# Shaping a minibinder for CPR_2251

The binder covers a largely helical surface of UPF0178 protein CPR_2251 from Clostridium perfringens. Methionine, alanine and leucine side chains give this surface a nonpolar middle. Nearby, a helix ends with backbone groups available for hydrogen bonding, and charged residues line the rim.

Target sequence: MKIIIDGDGCAGRDIIEKVGKKHSVKILIYCTINHMINSDYSEVRMVDDGFQSVDMYVANNTYENDIVITQDYGVAAMALGKGALAISPRGYIYDNDNIDRLLFERHLSQKNRRAGGKSKGNHKRNKEDDDRLYYNLEVLIEKVKAISN

The starting design is a 67-residue minibinder that meets the target with its second and third helices: NLIRLLLEAGFTKEELKEMAYDIMIEEVVLINRARRERGGRNPEYYFRLTQEAMDAYLYIVRYIESQ

The two are predicted to dock like this:
Amino acid sequence: MKIIIDGDGCAGRDIIEKVGKKHSVKILIYCTINHMINSDYSEVRMVDDGFQSVDMYVANNTYENDIVITQDYGVAAMALGKGALAISPRGYIYDNDNIDRLLFERHLSQKNRRAGGKSKGNHKRNKEDDDRLYYNLEVLIEKVKAISN
Amino acid sequence: NLIRLLLEAGFTKEELKEMAYDIMIEEVVLINRARRERGGRNPEYYFRLTQEAMDAYLYIVRYIESQ
């Protein structure tokens, strides 16, 4: 079991690493050369995004009972399909029921952007987001550890 | 061959890659729904189906880029 993330633009990385270190969970970070990441705890893999996106590297290295951190509903869907768990950087847990609704809302949001409507929420990250991510990531880790025992 | 025809018709490589991605994600959602309807049984089977959809997408992206 490992935590895996796209390092480019992932909010809450300090919280993810704090939780991962606390629970002795390996963290794998994919990033591009344009966004250098240094970490004392996490394994950082620099990838070339010319042919495939960083998200596809994340999804391809995702296995059963891994935990994927992503804002992308498509990446979350792939993670669930591979038997992994998925959570957003704001701490919202993805499941099969909410992914169907979220993908429908994504289609509506894309249509609205083209028509000049409002897009998906752009609320500034706050302490509630940090606390939710911390708590819910621990919940997922404990769930996976219970399966292993 | 369809991809060459669409490029000749004026679609950009990026548009075609986005279309291919959306199709792959729709397939993955259907696979996830089927897995749920089976109560999560046979996880290796659904893992393989998901990976096959992802691999097909990546093959299409390579083909688009080679054009």

Every structure and binding effect described here is predicted by computation, and none is measured. Each mutant carries several edits to the binder and is compared with the template, meaning the best design so far.

## The rim and the nonpolar middle

What happens when E18Y, V29Y and F47D are combined? Binder Glu18 grazes target Gln110, and Val29 lightly touches target Ala77, Ile99, Asp100 and Leu103. Binder Phe47 rests against target Tyr63 and Lys82. The predicted effect is strongly negative, so the starting design remains the template.

Tyr18 now reaches target Ala115 and Gly116, while Tyr29 lies against target Asp100, Leu103 and Phe104. Asp47 keeps only target Lys82, and the salt bridges to target Asp97 and Asp100 disappear. The bulky Tyr29 may disturb those charge pairs, and Asp47 may be repelled by nearby target Glu64.

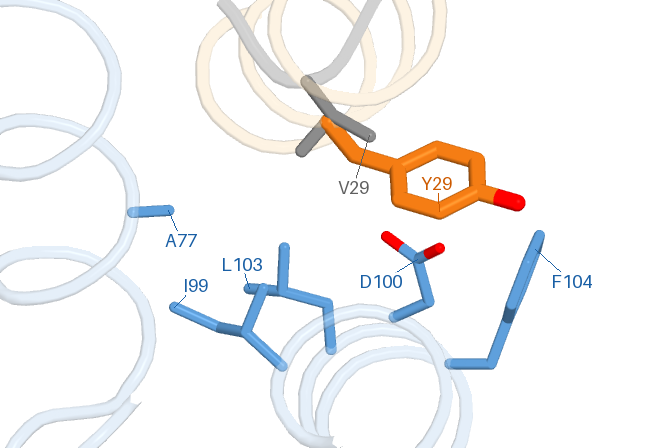
V29Y is shown with the old side chain in gray, the new one in orange, and target Ala77, Ile99, Asp100, Leu103 and Phe104 in blue. These views use one predicted model apiece and draw its polar contacts as dashes; the text follows the consensus of the predictions, so the two can differ.

How does the binder respond to I25F, T50F and M54N? Its Ile25 sits against target Gly74, Met78 and Leu103, and its Met54 against target Met56, Ala59, Asn60 and Met78. Binder Thr50 hydrogen-bonds to the backbone of target Gly81 and also contacts Lys82. Predicted affinity falls sharply. The mutant cannot be placed reliably on the target, so its contacts are unknown. Two large rings may overfill close-fitting sites, while asparagine puts a polar group on nonpolar surface.

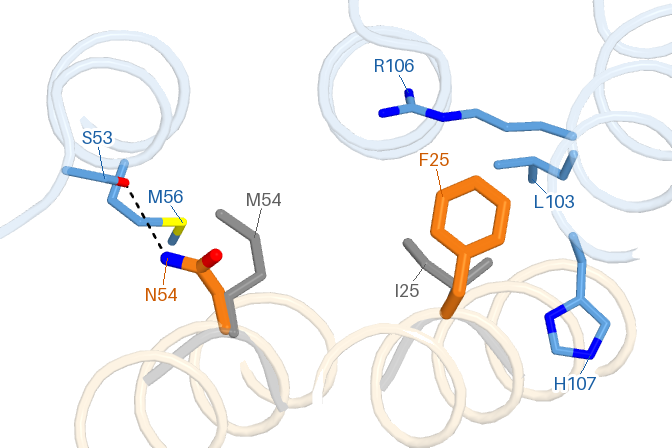
M54N and I25F appear near target Ser53, Met56, Leu103, Arg106 and His107, with the template superimposed on the mutant.

What do R36N, Y46N and V61M do together? Binder Arg36 forms a salt bridge with target Asp97, Tyr46 brushes target Gly81, and Val61 leans on target Phe51. The combination is predicted to be tolerated, ranking about level, and the template stays. Asn36 hardly reaches the target, but Asn46 hydrogen-bonds to the backbone of target Gly81, and Met61 keeps the Phe51 contact. The new bond may offset the lost salt bridge.

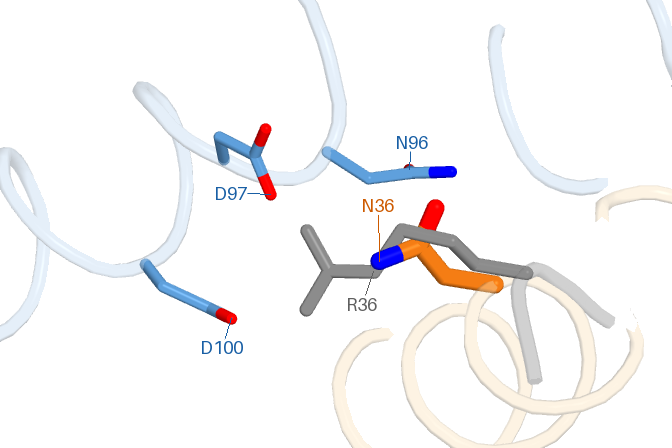
R36N is drawn beside target Asn96, Asp97 and Asp100.

What follows from T50L and Y57V? Binder Thr50 holds the backbone of target Gly81, and Tyr57 covers target Met56. This mutant ranks far worse, and no dependable bound arrangement emerges. Leucine is larger than threonine and has no hydroxyl, so it may fit poorly at the target's helix end. Removing the aromatic ring from Met56 could also contribute.

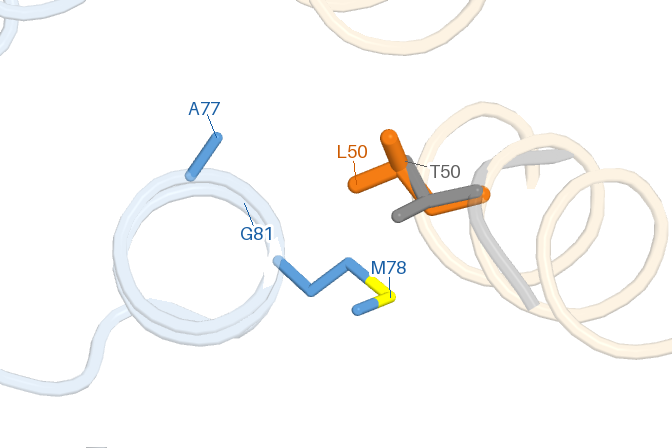
T50L is shown with target Ala77, Met78 and Gly81, the template overlaid on the mutant.

How do M54V and L58S fare? Binder Met54 spans target Met56, Ala59, Asn60 and Met78, while Leu58 contacts target Gln52 and Met56. The modelled interaction gets weaker, and the edits are dropped. Val54 retains only the two methionines, and Ser58 makes just glancing contact. Shortening both side chains at once probably leaves the nonpolar patch less well covered.

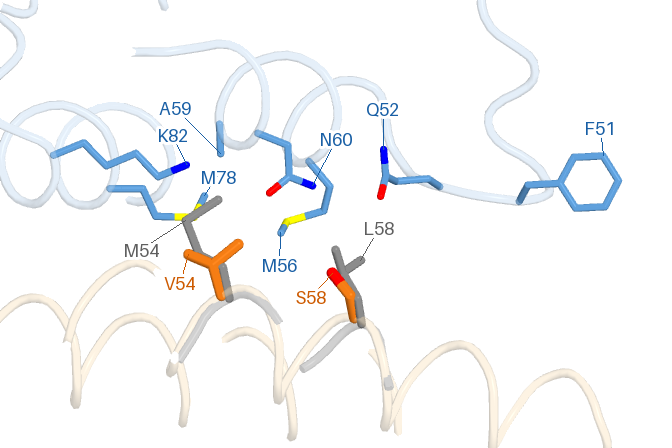
M54V and L58S face target residues including Gln52, Met56, Asn60 and Met78.

## Around the target's helix end

What is the effect of N32Y, Y46H and Q51T? Binder Asn32 hydrogen-bonds to the backbone of target Ala77 and Gly81 and touches Leu80. Binder Tyr46 skims Gly81, and Gln51 hydrogen-bonds to target Asn60 and Lys82. Predicted affinity falls slightly, leaving the template in place.

Tyr32 lies against target Leu80 and Asn96 and bonds to the latter's backbone. His46 remains marginal, and Thr51 makes neither of the glutamine's hydrogen bonds. The new packing may partly compensate for the lost polar contacts.

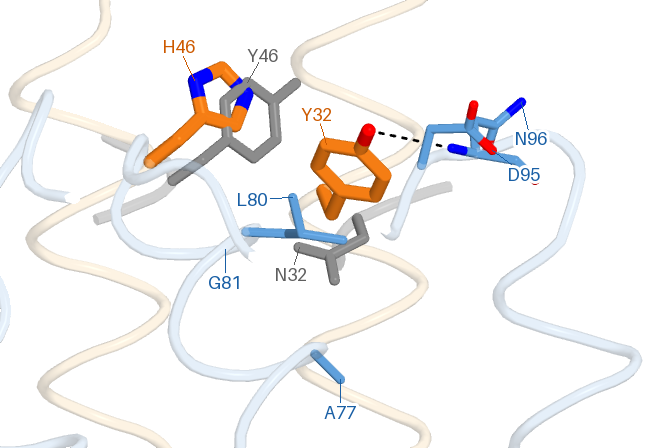
N32Y and Y46H are shown with target Ala77, Leu80, Gly81, Asp95 and Asn96.

Where do R4E and N32L lead? Binder Arg4, in the first helix, has no lasting target contact, while Asn32 makes the backbone bonds just described. The predicted effect is positive, and this mutant becomes the template.

Glu4 also stays off the target. Leu32 nestles among target Ala77, Leu80, Asn96 and Ile99, and binder Arg36 trades its salt bridge for a bond to the Asn96 backbone. Filling this mostly nonpolar site may be worth more than the asparagine's hydrogen bonds, though a contribution from R4E cannot be excluded.

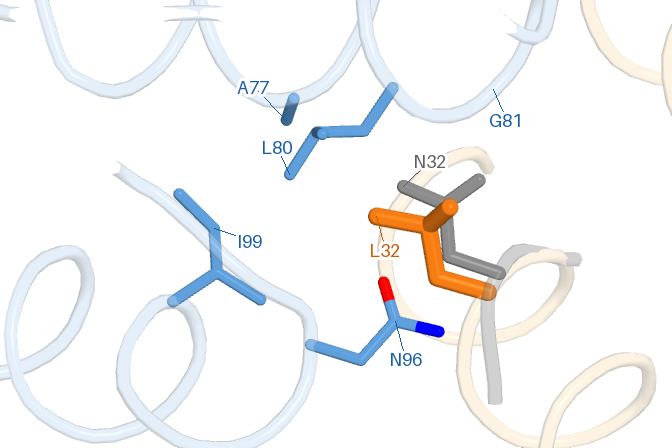
N32L is drawn among target Ala77, Leu80, Gly81, Asn96 and Ile99.

What comes of E18D, R35K and L58N? In the new template, binder Glu18 hydrogen-bonds to target Gln110 and pairs with Arg114. Binder Arg35 bonds to the backbone of target Leu80, and Leu58 meets target Gln52 and Met56. Predicted affinity is essentially unchanged, and the edits are not kept.

Asp18 and Lys35 lose their predecessors' bonds. However, Asn58 gains a hydrogen bond to target Asn60, and binder Arg36 pairs with target Asp97 again, so the gains and losses may cancel.

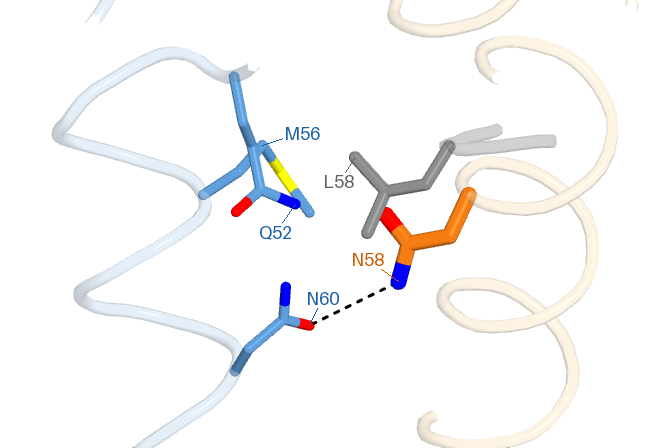
L58N appears next to target Gln52, Met56 and Asn60.

How do L5A, F47R and M54I affect the design? Binder Leu5 makes no steady contact, Phe47 lies on target Tyr63 and Lys82, and Met54 touches target Met56, Ala59, Asn60, Met78 and Lys82. Predicted affinity rises, and all three edits pass into the template.

Arg47 runs along target Glu64, Lys82 and Gly83 and forms a salt bridge with Glu64. Ile54 contacts only target Met78, and Ala5 stays clear of the interface. The charge pair is a plausible source of the gain and fits the earlier result with aspartate here, although no mutant isolates it.

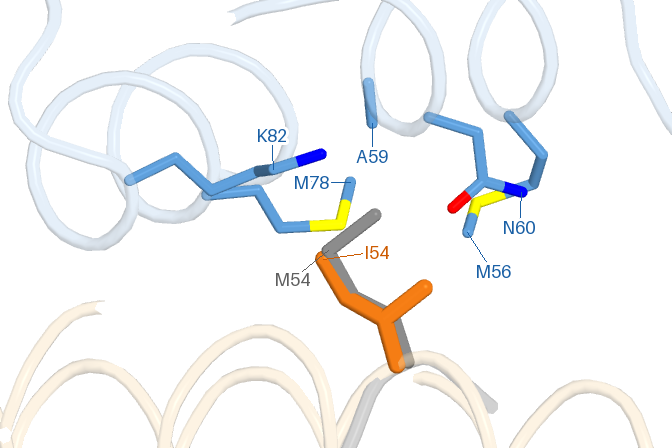
M54I is shown with target Met56, Ala59, Asn60, Met78 and Lys82.

What happens with A5L, L32N and R38K? Binder Ala5 and Arg38 have no stable target partners. Binder Leu32 sits against target Ala77 and Leu80, with a backbone hydrogen bond to Asn96. The set is predicted to be damaging and is discarded.

Asn32 bonds to target Asn96 and to the backbone of Ala77 and Gly81, while Leu5 and Lys38 remain out of contact. Binder Arg36 and Arg47 each lose some packing. Hydrogen bonds may not fully replace leucine's nonpolar contact, since polar groups must shed water to form them.

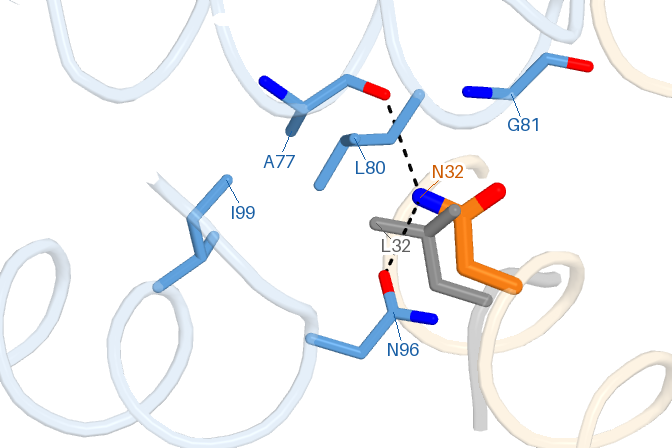
L32N is drawn with target Ala77, Leu80, Gly81, Asn96 and Ile99.

What results from Y46N, T50K and Y57W? Binder Tyr46 grazes target Gly81, Thr50 bonds to that glycine's backbone, and Tyr57 rests on target Met56. The modelled interaction gets much weaker, and the binder's placement is too uncertain to assign contacts. Every replacement of Thr50 shares this outcome, which suggests that larger side chains do not fit there, though other edits always accompany them.

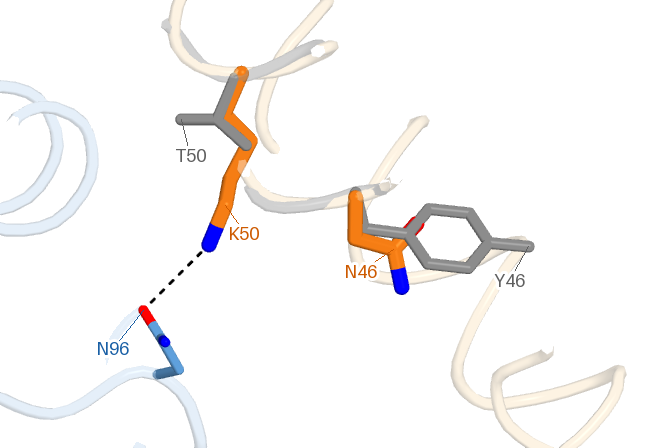
T50K and Y46N appear with target Asn96, the template superimposed on the mutant.

How does a mutant with E26S, R35L and Y46H compare? Binder Glu26 and Tyr46 only brush target His107 and Gly81, respectively, while Arg35 bonds to the backbone of target Leu80. It ranks worse, so the template stands.

Ser26 has no steady partner, His46 stays peripheral, and Leu35 merely skims target Asn96. Binder Gln51 also loses its bond to target Asn60. Because the earlier Lys35 mutant gives up the Leu80 bond with little predicted cost, losing a polar, positive side chain may matter more than losing that bond.

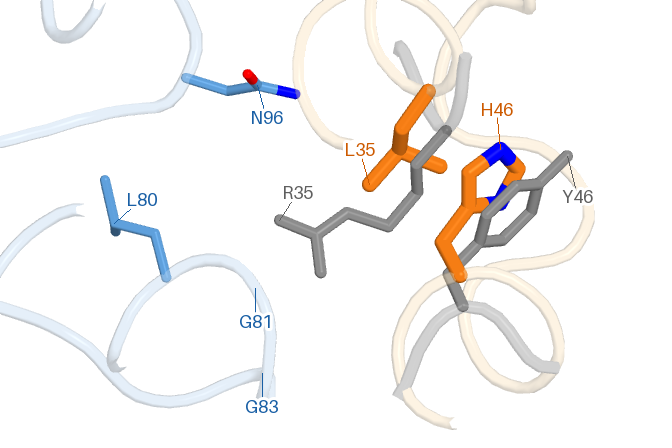
R35L and Y46H are shown near target Leu80, Gly81, Gly83 and Asn96.

What about L32N together with R35K and L58D? Binder Leu32 contacts target Ala77, Leu80 and Asn96, Arg35 holds the Leu80 backbone, and Leu58 touches target Met56. The predicted effect is roughly neutral, and the template is retained.

Asn32 bonds to the backbone of target Ala77 and Gly81, Lys35 preserves the Leu80 bond, and Asp58 hydrogen-bonds to target Asn60. Binder Glu18 also gains a salt bridge to target Arg114. These contacts may make up for the leucine, whose advantage seems to depend on its surroundings.

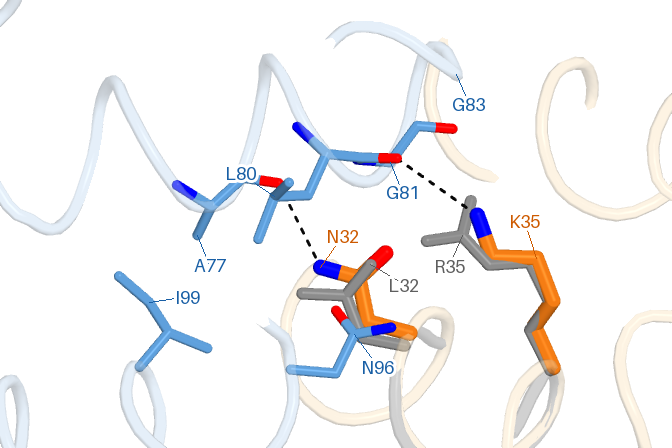
L32N and R35K are drawn with target Ala77, Leu80, Gly81, Gly83, Asn96 and Ile99.

## The margins of the interface

What do I23A, L30E and V61A bring? In the current template, none of binder Ile23, Leu30 and Val61 touches the target consistently. The edits are predicted to be slightly advantageous and are carried forward. The new residues make no steady contact either, so the contacts do not explain the gain.

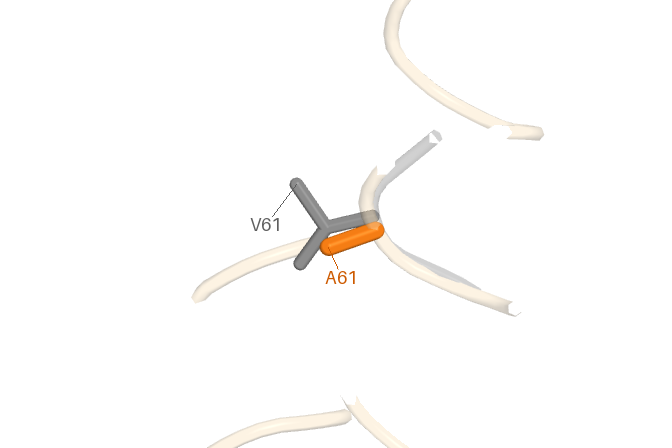
V61A is shown with no target residue close enough to draw.

How do E18Y, V29L and R47N play out? Binder Glu18 has no regular partner here, Val29 touches target Leu103, and Arg47 pairs with target Glu64 while lying against Lys82 and Gly83. Predicted affinity falls, and the edits are set aside.

Tyr18 scarcely reaches target Gln110, and Leu29 contacts target Ile99 and Leu103. Asn47 keeps target Lys82 and bonds to the Gly83 backbone, but cannot form the salt bridge. That loss is a likely cause, although binder Arg35 also lets go of target Leu80.

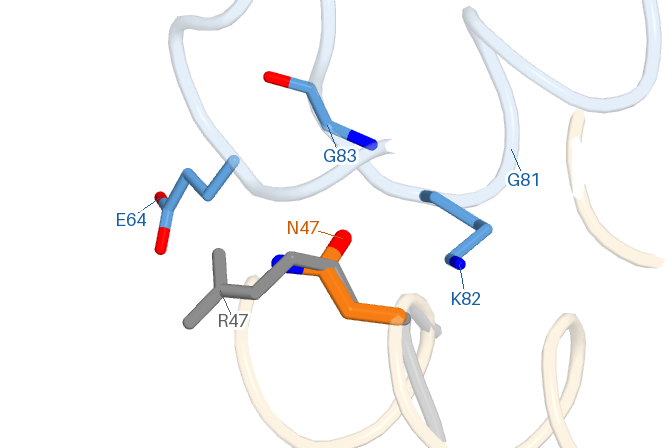
R47N appears beside target Glu64, Gly81, Lys82 and Gly83.

## The whole interface

The best design carries R4E, L5A, I23A, L30E, N32L, F47R, M54I and V61A. It ranks far better than the start, and its interface is predicted with confidence.

Final sequence: NLIEALLEAGFTKEELKEMAYDAMIEEVVEILRARRERGGRNPEYYRRLTQEAIDAYLYIARYIESQ

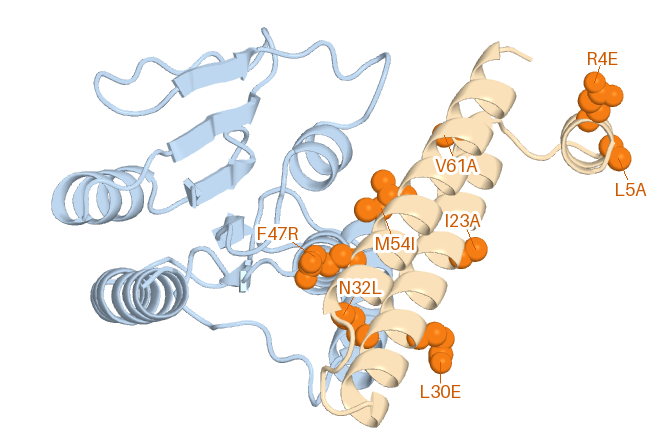
The final complex shows the target in pale blue and the binder in pale orange, with side chains that differ from the start as orange spheres.

The predictions favor a nonpolar center, with binder Tyr21, Met24, Ile25, Ile54 and Tyr57 covering target Met56 and Met78. Beside it, binder Val28 meets target Ala77, and leucine is generally preferred at binder position 32, against target Ala77, Leu80 and Ile99. At the target's helix end, they favor the binder's small, hydroxyl-bearing Thr50 on target Gly81, with Gln51 bonding to target Asn60 and Lys82, and arginine or lysine at binder position 35.

Around the rim, the favored design matches charges: binder Arg47 with target Glu64, and likewise Asp22 with Arg106, Arg33 with Asp100 and Arg36 with Asp97. Binder position 61 appears permissive, and position 58 accepts polar side chains that reach target Asn60.

The predictions argue most consistently against larger residues at binder position 50. They also disfavor aspartate or asparagine at 47, leucine at 35, shortening 54 and 58 together, and enlarging 18 and 29 together. Each of these preferences is inferred from edits made in combination.